Q: The target is a nitrogenase-associated protein from Pseudomonadota: MATVHFWGKPGCQTNIRQQAILRAAGHELILHDLLHEAWSPQRLLDFFIDLPVEAWFNMNAPKVKSGEISPDLFDTSSALKAMIAEPILIRRPLIEIGTVRLAGFDAARLETLIGLNGKTVPDTCSASVAGHGGQAK

The starting binder is a nanobody, numbered sequentially along its chain: EVQLQASGGGLVQPGGSLRLSCAASGIKGSIDVMSWYRQAPGKQREVVATIVEDGFAVYQDSVEGRFTISRDMAKNTVYLQMNSLKPEDTAVYFCNAQLWTDYYRQYWGQGTQVTVSS

Predicted structure:
Amino acid sequence: MATVHFWGKPGCQTNIRQQAILRAAGHELILHDLLHEAWSPQRLLDFFIDLPVEAWFNMNAPKVKSGEISPDLFDTSSALKAMIAEPILIRRPLIEIGTVRLAGFDAARLETLIGLNGKTVPDTCSASVAGHGGQAK
Amino acid sequence: EVQLQASGGGLVQPGGSLRLSCAASGIKGSIDVMSWYRQAPGKQREVVATIVEDGFAVYQDSVEGRFTISRDMAKNTVYLQMNSLKPEDTAVYFCNAQLWTDYYRQYWGQGTQVTVSS
């Protein structure tokens, strides 16, 4: 059992499924609204430090889907500035467990850190969900 | 205001079955997440099963394969079919609802007692 801080988007179906998996594994959730959080560049960077800049982005954000924003063209400073101005660009969810910070629902890493009892759901697009055994496609 | 009413508890022998119901009233719009929790004497309340609006369901390992959560969208009612009941399933069972429009707020029903004993 762990206490999991979860920054998501209210009404996001994928985030709701991820929260349900965490609760079913016996963890306590503290929910935060990612879009209205008082982000600073440093706070965001703490979640992203082990990822390439293009992986920091929500690929489903309207400006990313339209091509108005191309994540591969950003550096650290410009990405953080854009994300603070428009939090919808931030990859969801952001997760904090003690001193560990994750960007995205990394089921393999969460299983190792706190346990998910083999349950998983795709981080991004939907696929057939296995009933148990946690296999994403 | 949102109100949840749970029912269907009782005394049953090991291996038996029960079906819990939780009816929600006072809802503006739809309930996006409904769950069953349970609390055994001297233990913390724990989630048993959760169902999301699109039918995605997840279960605690100890009940998976034995319990089935379902909902009737027209009646705003969630059900828990509990089969192959064990003494370890003895607890007060609570229903819970979350609405997307009220991100931080959960609604709780009164508990219904389930006792599994020979």

A: All structures here are computer models, and the binding outcomes drawn from them are predictions, not measurements.

Q: What do the binder mutations p.Trp100Leu and p.Tyr104Leu do in CDR3?

A: They are predicted to improve binding, and this design becomes the incumbent. Leu100 only grazes the target, whereas tryptophan lay against its Gly11 and Ile16. Leu104 still meets target Leu31 and His32 but loses tyrosine's hydrogen bond to the Asp33 backbone. Binder Tyr103 gains a hydrogen bond to target Gln19, which may compensate.

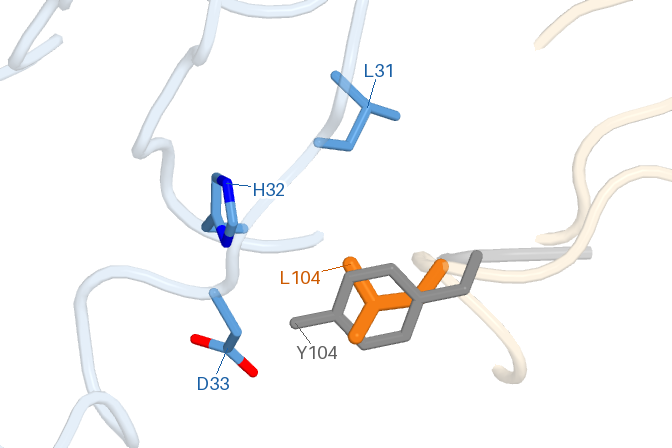
The mutation p.Tyr104Leu beside target Leu31, His32 and Asp33, with the old side chain gray, the new one orange and target residues blue. Dashes in these pictures mark polar contacts in a single prediction; the text goes by what most predictions agree on, which may be fewer bonds.

Q: What about p.Phe56Ile in CDR2, with p.Tyr103Glu and p.Leu104Phe?

A: These are expected to hurt greatly, and the complex cannot be modeled reliably. In the incumbent, Phe56 rests against target Arg17 and Ile21, and Tyr103 covers target Pro10, Leu31 and Asp33. Losing both rings and bringing a negative charge near that aspartate could be responsible.

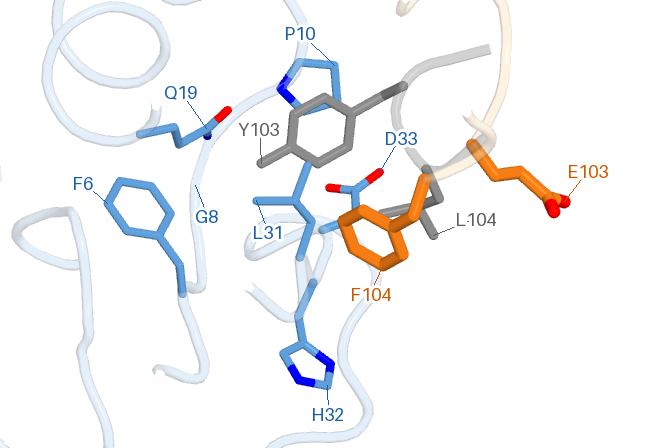
The mutations p.Leu104Phe and p.Tyr103Glu, overlaid on the earlier pose, near target Pro10, Leu31, His32 and Asp33.

Q: And p.Val52Thr, p.Asp102Arg and p.Tyr103Gly?

A: Predicted binding is essentially unchanged, so the incumbent stays. Threonine, similar in shape to valine, still touches target Ile16, and neither residue at 102 engages the target consistently. Gly103 gives up tyrosine's contacts, but binder Leu100 reaches target Ile16 and binder Leu104 reaches target Pro10, perhaps offsetting the loss.

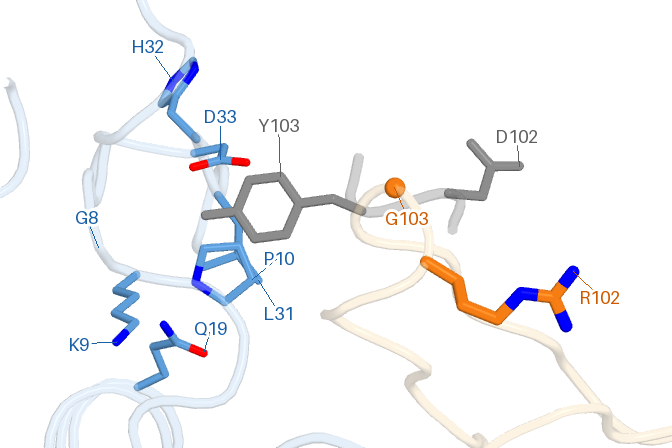
The mutations p.Tyr103Gly and p.Asp102Arg near target Pro10, Gln19, Leu31 and Asp33.

Q: How do p.Tyr103Met, p.Leu104Arg and p.Gln106Asp fare?

A: They are predicted to impair binding severely. Met103 keeps target Pro10 and Asp33 but loses Leu31 and the Gln19 hydrogen bond. Charged Arg104 only skims target Leu31, suggesting a poor match for that nonpolar spot. Asp106 drops a faint contact with target Arg23, and binder Tyr59 loses its backbone hydrogen bond to target Lys119.

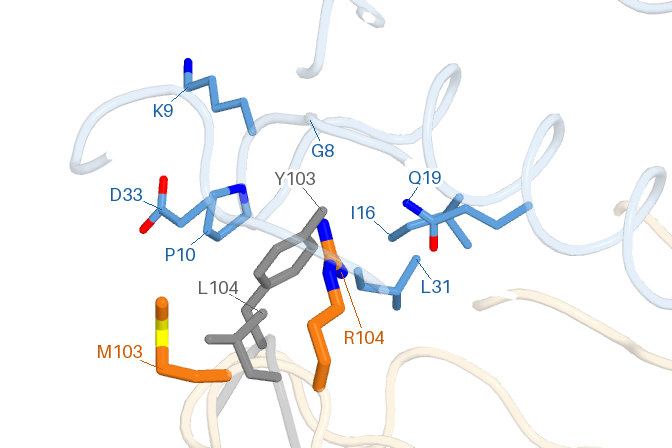
The mutations p.Tyr103Met and p.Leu104Arg near target Lys9, Pro10, Leu31 and Asp33.

Q: What happens with p.Phe56Pro, p.Leu100Asp and p.Tyr103Asn?

A: The trio is expected to hurt badly, and no trustworthy binding geometry emerges. The rings that met target Ile21 and Leu31 are gone, proline may distort CDR2, and a charge replaces the leucine near target Pro10. Any of these could contribute.

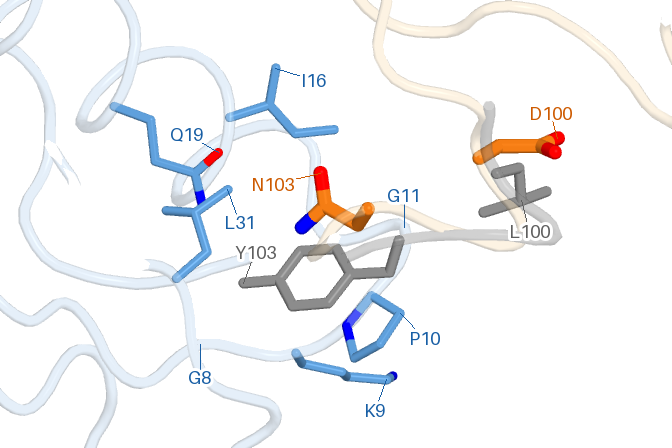
The mutations p.Tyr103Asn and p.Leu100Asp near target Pro10, Gly11, Gln19 and Leu31.

Q: What comes of p.Ala57Thr with p.Leu104Phe?

A: This pair is expected to help, and both mutations pass into the incumbent. In CDR2, Thr57 offers a hydroxyl that alanine lacked and hydrogen-bonds to target Gln135. Phe104 meets target Leu31 and His32 as leucine did, with a broader nonpolar face. Either may outweigh the loss of binder Tyr103's bond to target Gln19.

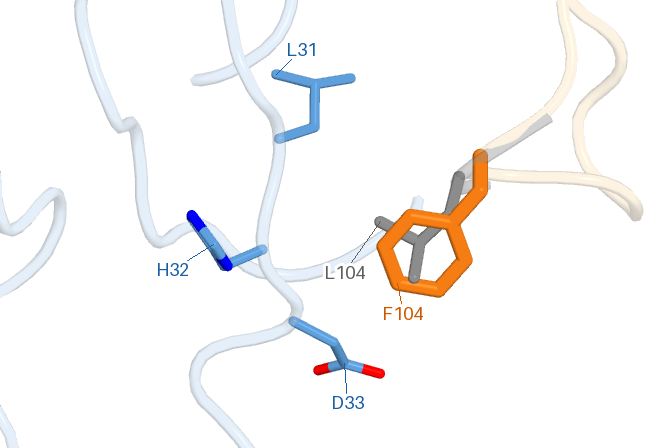
The mutation p.Leu104Phe beside target Leu31, His32 and Asp33.

Q: And p.Asp54Gln with p.Tyr103Leu?

A: Binding is predicted to suffer. Neutral Gln54 gives up aspartate's salt bridge to target Arg17 and its contact with target Gln13. Leu103 keeps only target Pro10, whereas tyrosine also spanned Leu31, His32 and Asp33 and hydrogen-bonded to the His32 backbone.

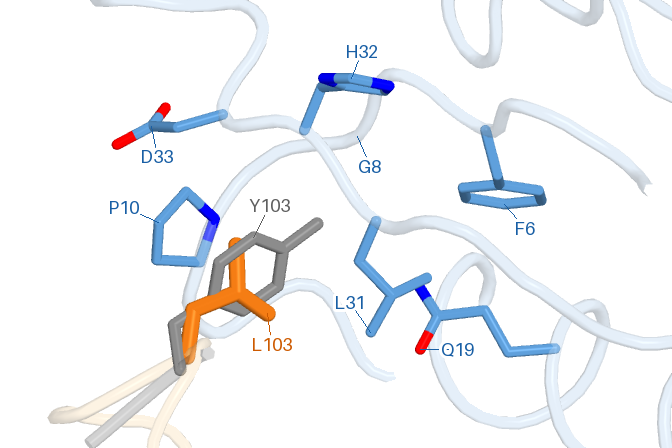
The mutation p.Tyr103Leu near target Pro10, Leu31, His32 and Asp33.

Q: How about p.Asp54Asn and p.Phe56Gly?

A: A large loss of binding is predicted. Asn54 resembles aspartate but lacks its charge, and merely brushes target Arg17. Gly56 has no side chain to lay against target Arg17 and Ile21. Both mutations thus weaken contact with the same arginine, and a new hydrogen bond from binder Glu53 to target Gln13 apparently cannot compensate.

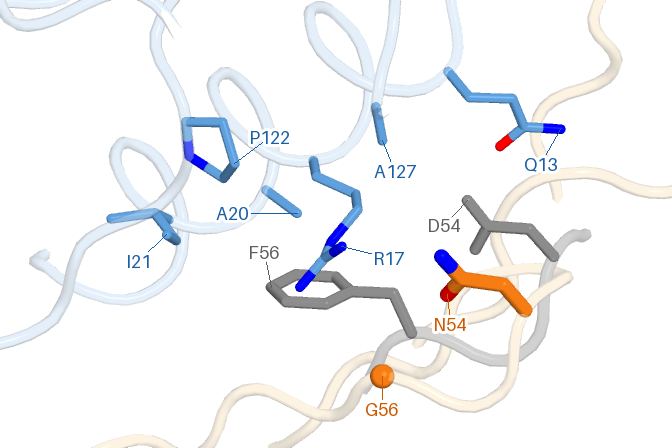
The mutations p.Phe56Gly and p.Asp54Asn near target Gln13, Arg17 and Ile21.

Q: What do p.Asp54Ser and p.Phe104Tyr do?

A: They are expected to hurt substantially. Ser54 hydrogen-bonds to target Arg17, probably a poor substitute for the salt bridge. Tyr104 bonds to the backbone of target Asp33 and keeps His32, but loses the nonpolar contact with Leu31.

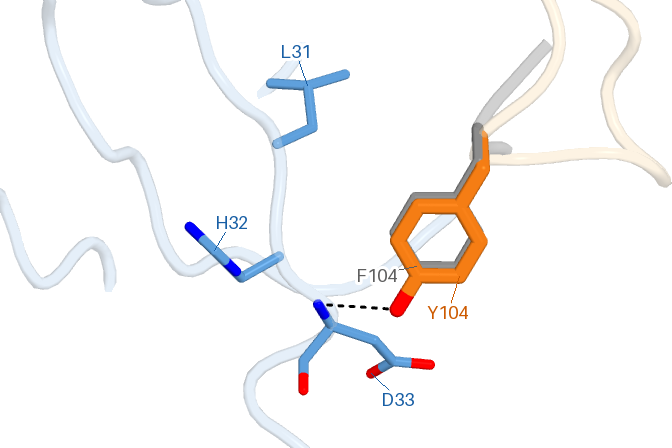
The mutation p.Phe104Tyr beside target Leu31, His32 and Asp33.

Q: And the trial with p.Phe56Gln and p.Tyr103Phe?

A: It is predicted to impair binding sharply, with the binder's placement left uncertain. Polar Gln56 replaces the ring against target Arg17 and Ile21, while Phe103 lacks the hydroxyl that probably bonded to target His32's backbone. Their effects cannot be separated.

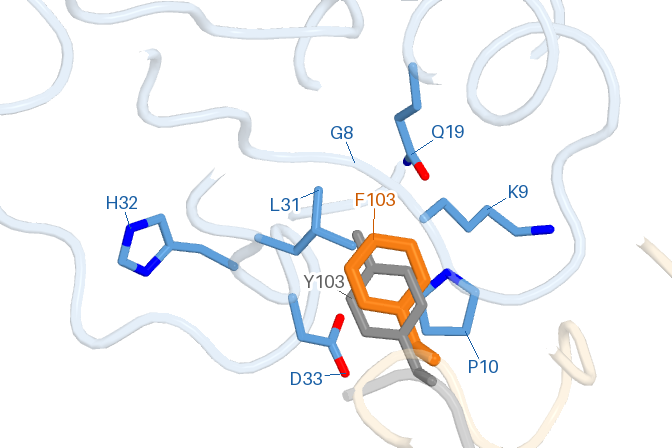
The mutation p.Tyr103Phe near target Pro10, Leu31, His32 and Asp33.

Q: What about p.Asp32Asn in CDR1, with p.Asp54Tyr and p.Phe56Tyr?

A: These are expected to hurt. Asn32 trades contact with target Ile16 for a glancing one with target Gln13, and Tyr54 forfeits the salt bridge. Tyr56 stays against target Arg17 but leaves Ile21, so even a similar ring does not fully reproduce phenylalanine's fit here.

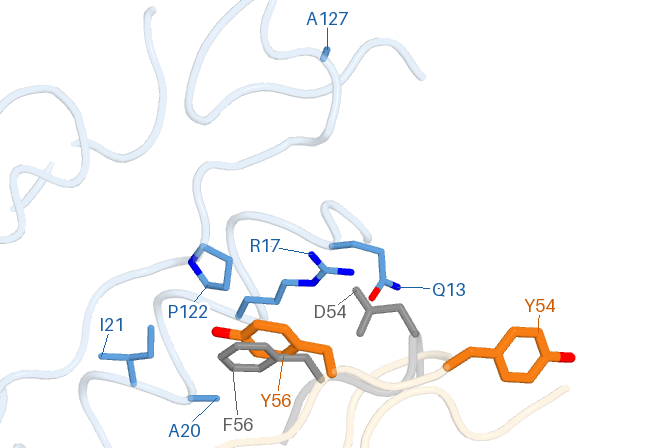
The mutations p.Phe56Tyr and p.Asp54Tyr near target Gln13, Arg17 and Ile21.

Q: How do p.Val33Leu, p.Thr57Ser and p.Tyr103Ile compare with the incumbent?

A: Together they are predicted to impair binding. In CDR1, the longer Leu33 settles against target Ile16, which valine hardly reached. However, Ser57 loses the bond to target Gln135, and Ile103 retains only target Leu31. Those losses probably dominate.

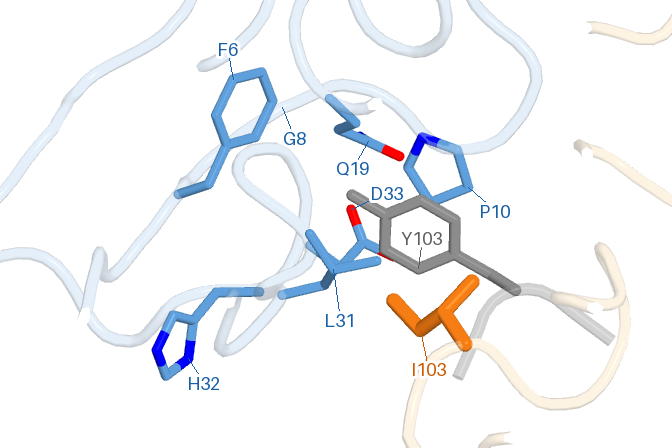
The mutation p.Tyr103Ile near target Pro10, Leu31, His32 and Asp33.

Q: And p.Val52Thr with p.Tyr103Gly?

A: The pair is expected to hurt. Thr52 preserves contact with target Ile16, but Gly103 abandons the target's Pro10, Leu31, His32 and Asp33. These mutations were tolerated earlier, though with p.Asp102Arg and on a different incumbent, so the cost seems to depend on context.

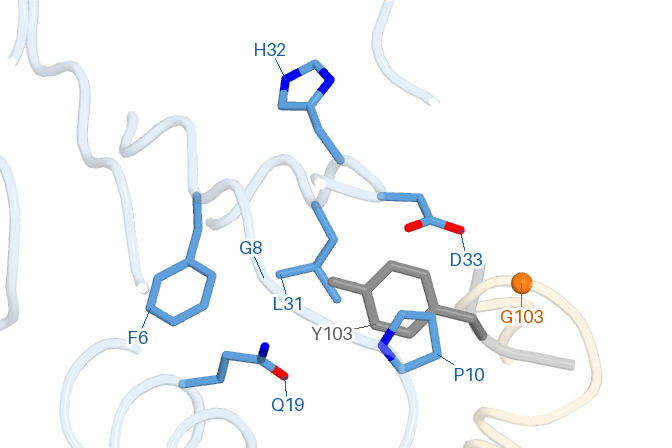
The mutation p.Tyr103Gly near target Pro10, Leu31, His32 and Asp33.

Q: What is the outcome of p.Phe56Leu with p.Tyr103His?

A: They are predicted to impair binding heavily, and no dependable complex results. Leucine is nonpolar and histidine aromatic, yet both are smaller than the residues they replace. They may be unable to cover target Ile21 and Leu31 as before.

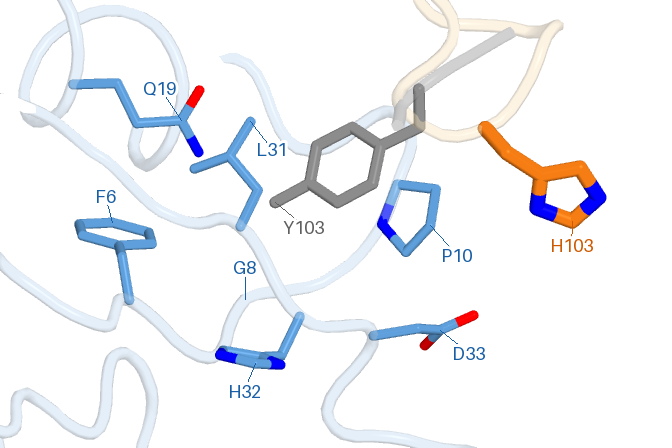
The mutation p.Tyr103His near target Pro10, Leu31, His32 and Asp33.

Q: What about p.Tyr103Gly with p.Phe104Tyr?

A: This combination is expected to hurt. The binder shifts, and Tyr104 takes over much of Tyr103's role, touching target Pro10, Leu31 and His32 and bonding to the His32 backbone. Gly103 only skims target Pro10, so one ring seems insufficient to replace the pair.

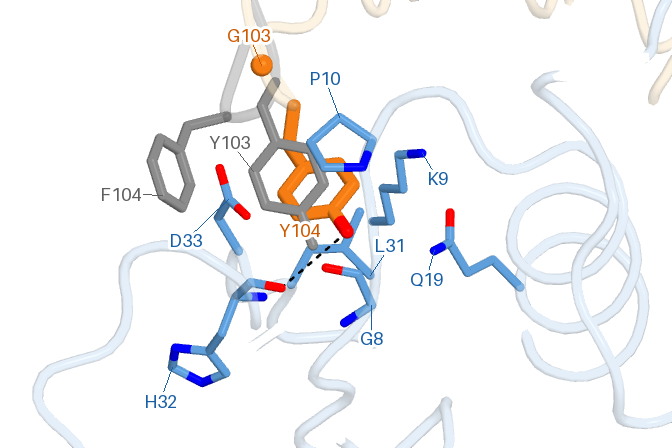
The mutations p.Phe104Tyr and p.Tyr103Gly near target Pro10, Leu31 and His32.

Q: How do p.Asp32Phe, p.Thr57His and p.Val58Glu fare?

A: A steep drop in binding is predicted. Phe32 keeps contact with target Ile16, but His57 loses the bond to target Gln135. Glu58 gains a salt bridge to target Lys119 while losing valine's contact with target Ala20. Placing a charge against the target's nonpolar Ile21 and Ala24 may cost more than the bridge returns.

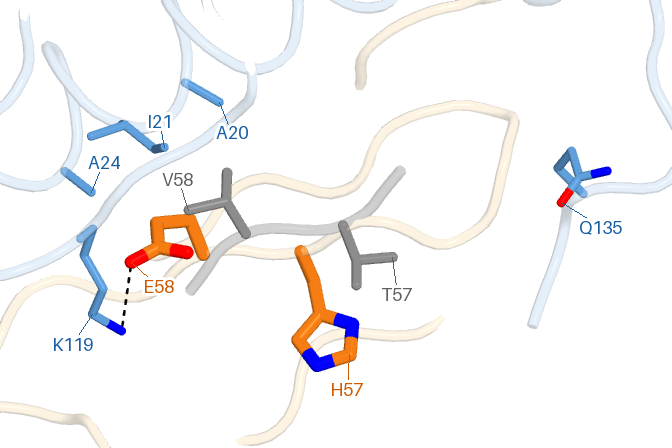
The mutations p.Val58Glu and p.Thr57His near target Ile21, Ala24, Lys119 and Gln135.

Q: And p.Val33Met, p.Val52Thr and p.Glu53Ser?

A: They are predicted to improve binding, and all join the incumbent. Long, flexible Met33 reaches target Ile16 and Ala20, where valine only brushed Ile16. Thr52 keeps its contact with that isoleucine, and Ser53 turns glutamate's faint contact with target Gln13 into a hydrogen bond. Binder Gln98 also bonds to target Gln19. The gain cannot be assigned to one mutation.

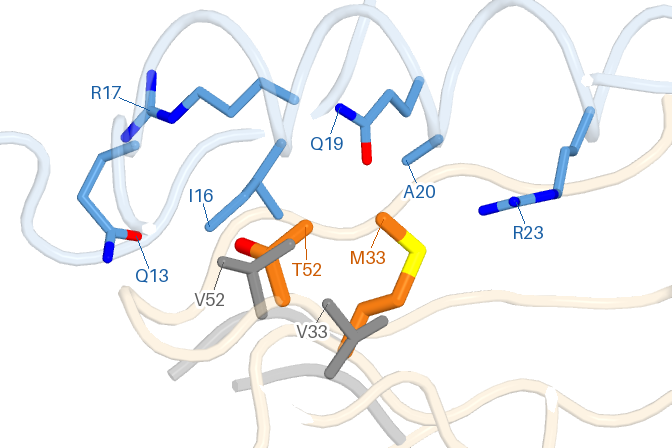
The mutations p.Val33Met and p.Val52Thr near target Gln13, Ile16 and Ala20.

Q: Which design is best overall?

A: That last incumbent, which is predicted to bind far better than the starting nanobody. It carries p.Val33Met, p.Val52Thr, p.Glu53Ser, p.Ala57Thr, p.Trp100Leu and p.Tyr104Phe.

Its sequence is: EVQLQASGGGLVQPGGSLRLSCAASGIKGSIDMMSWYRQAPGKQREVVATITSDGFTVYQDSVEGRFTISRDMAKNTVYLQMNSLKPEDTAVYFCNAQLLTDYFRQYWGQGTQVTVSS

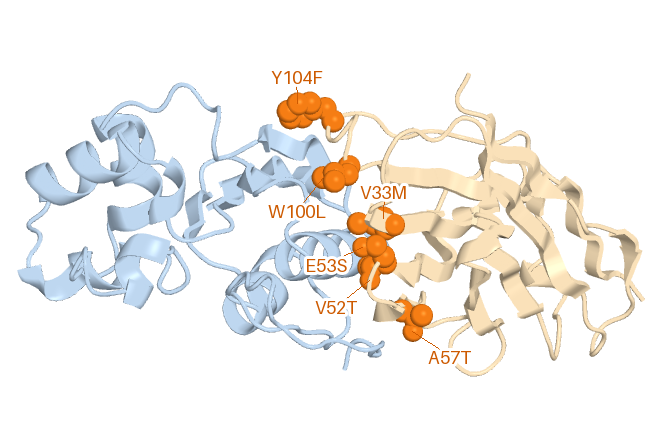
The whole final complex, with the target pale blue, the binder pale orange and side chains that differ from the start as orange spheres.

Q: What does this target want from a binder?

A: The predictions favor mostly nonpolar cover over the target helix bearing Ile16, Ala20, Ile21 and Ala24, supplied by binder Met33, Val47, Thr50, Thr52, Phe56 and Val58. Around it they favor matched charges, with binder Asp54 facing target Arg17 and binder Asp61 and Glu64 facing target Lys119. Polar binder Ser53 bonds to target Gln13, and binder Gln98 to target Gln19 and Arg23. Threonine is favored at binder position 57, although its bond to target Gln135 is not evident in the final model.

In CDR3, they favor Leu100 beside target Pro10, and the paired rings of Tyr103 and Phe104 over target Leu31 and His32, with tyrosine bonding to the backbone.

They disfavor replacing binder Asp54 or Phe56, which hurt predicted binding in every trial that did so, and no trial replacing binder Tyr103 helped. Charges at binder positions 58, 100, 103 and 104 also look best avoided. Since mutations always came in groups, these preferences are inferences, but they suggest keeping the aromatic contacts and salt bridges while filling the gaps around them.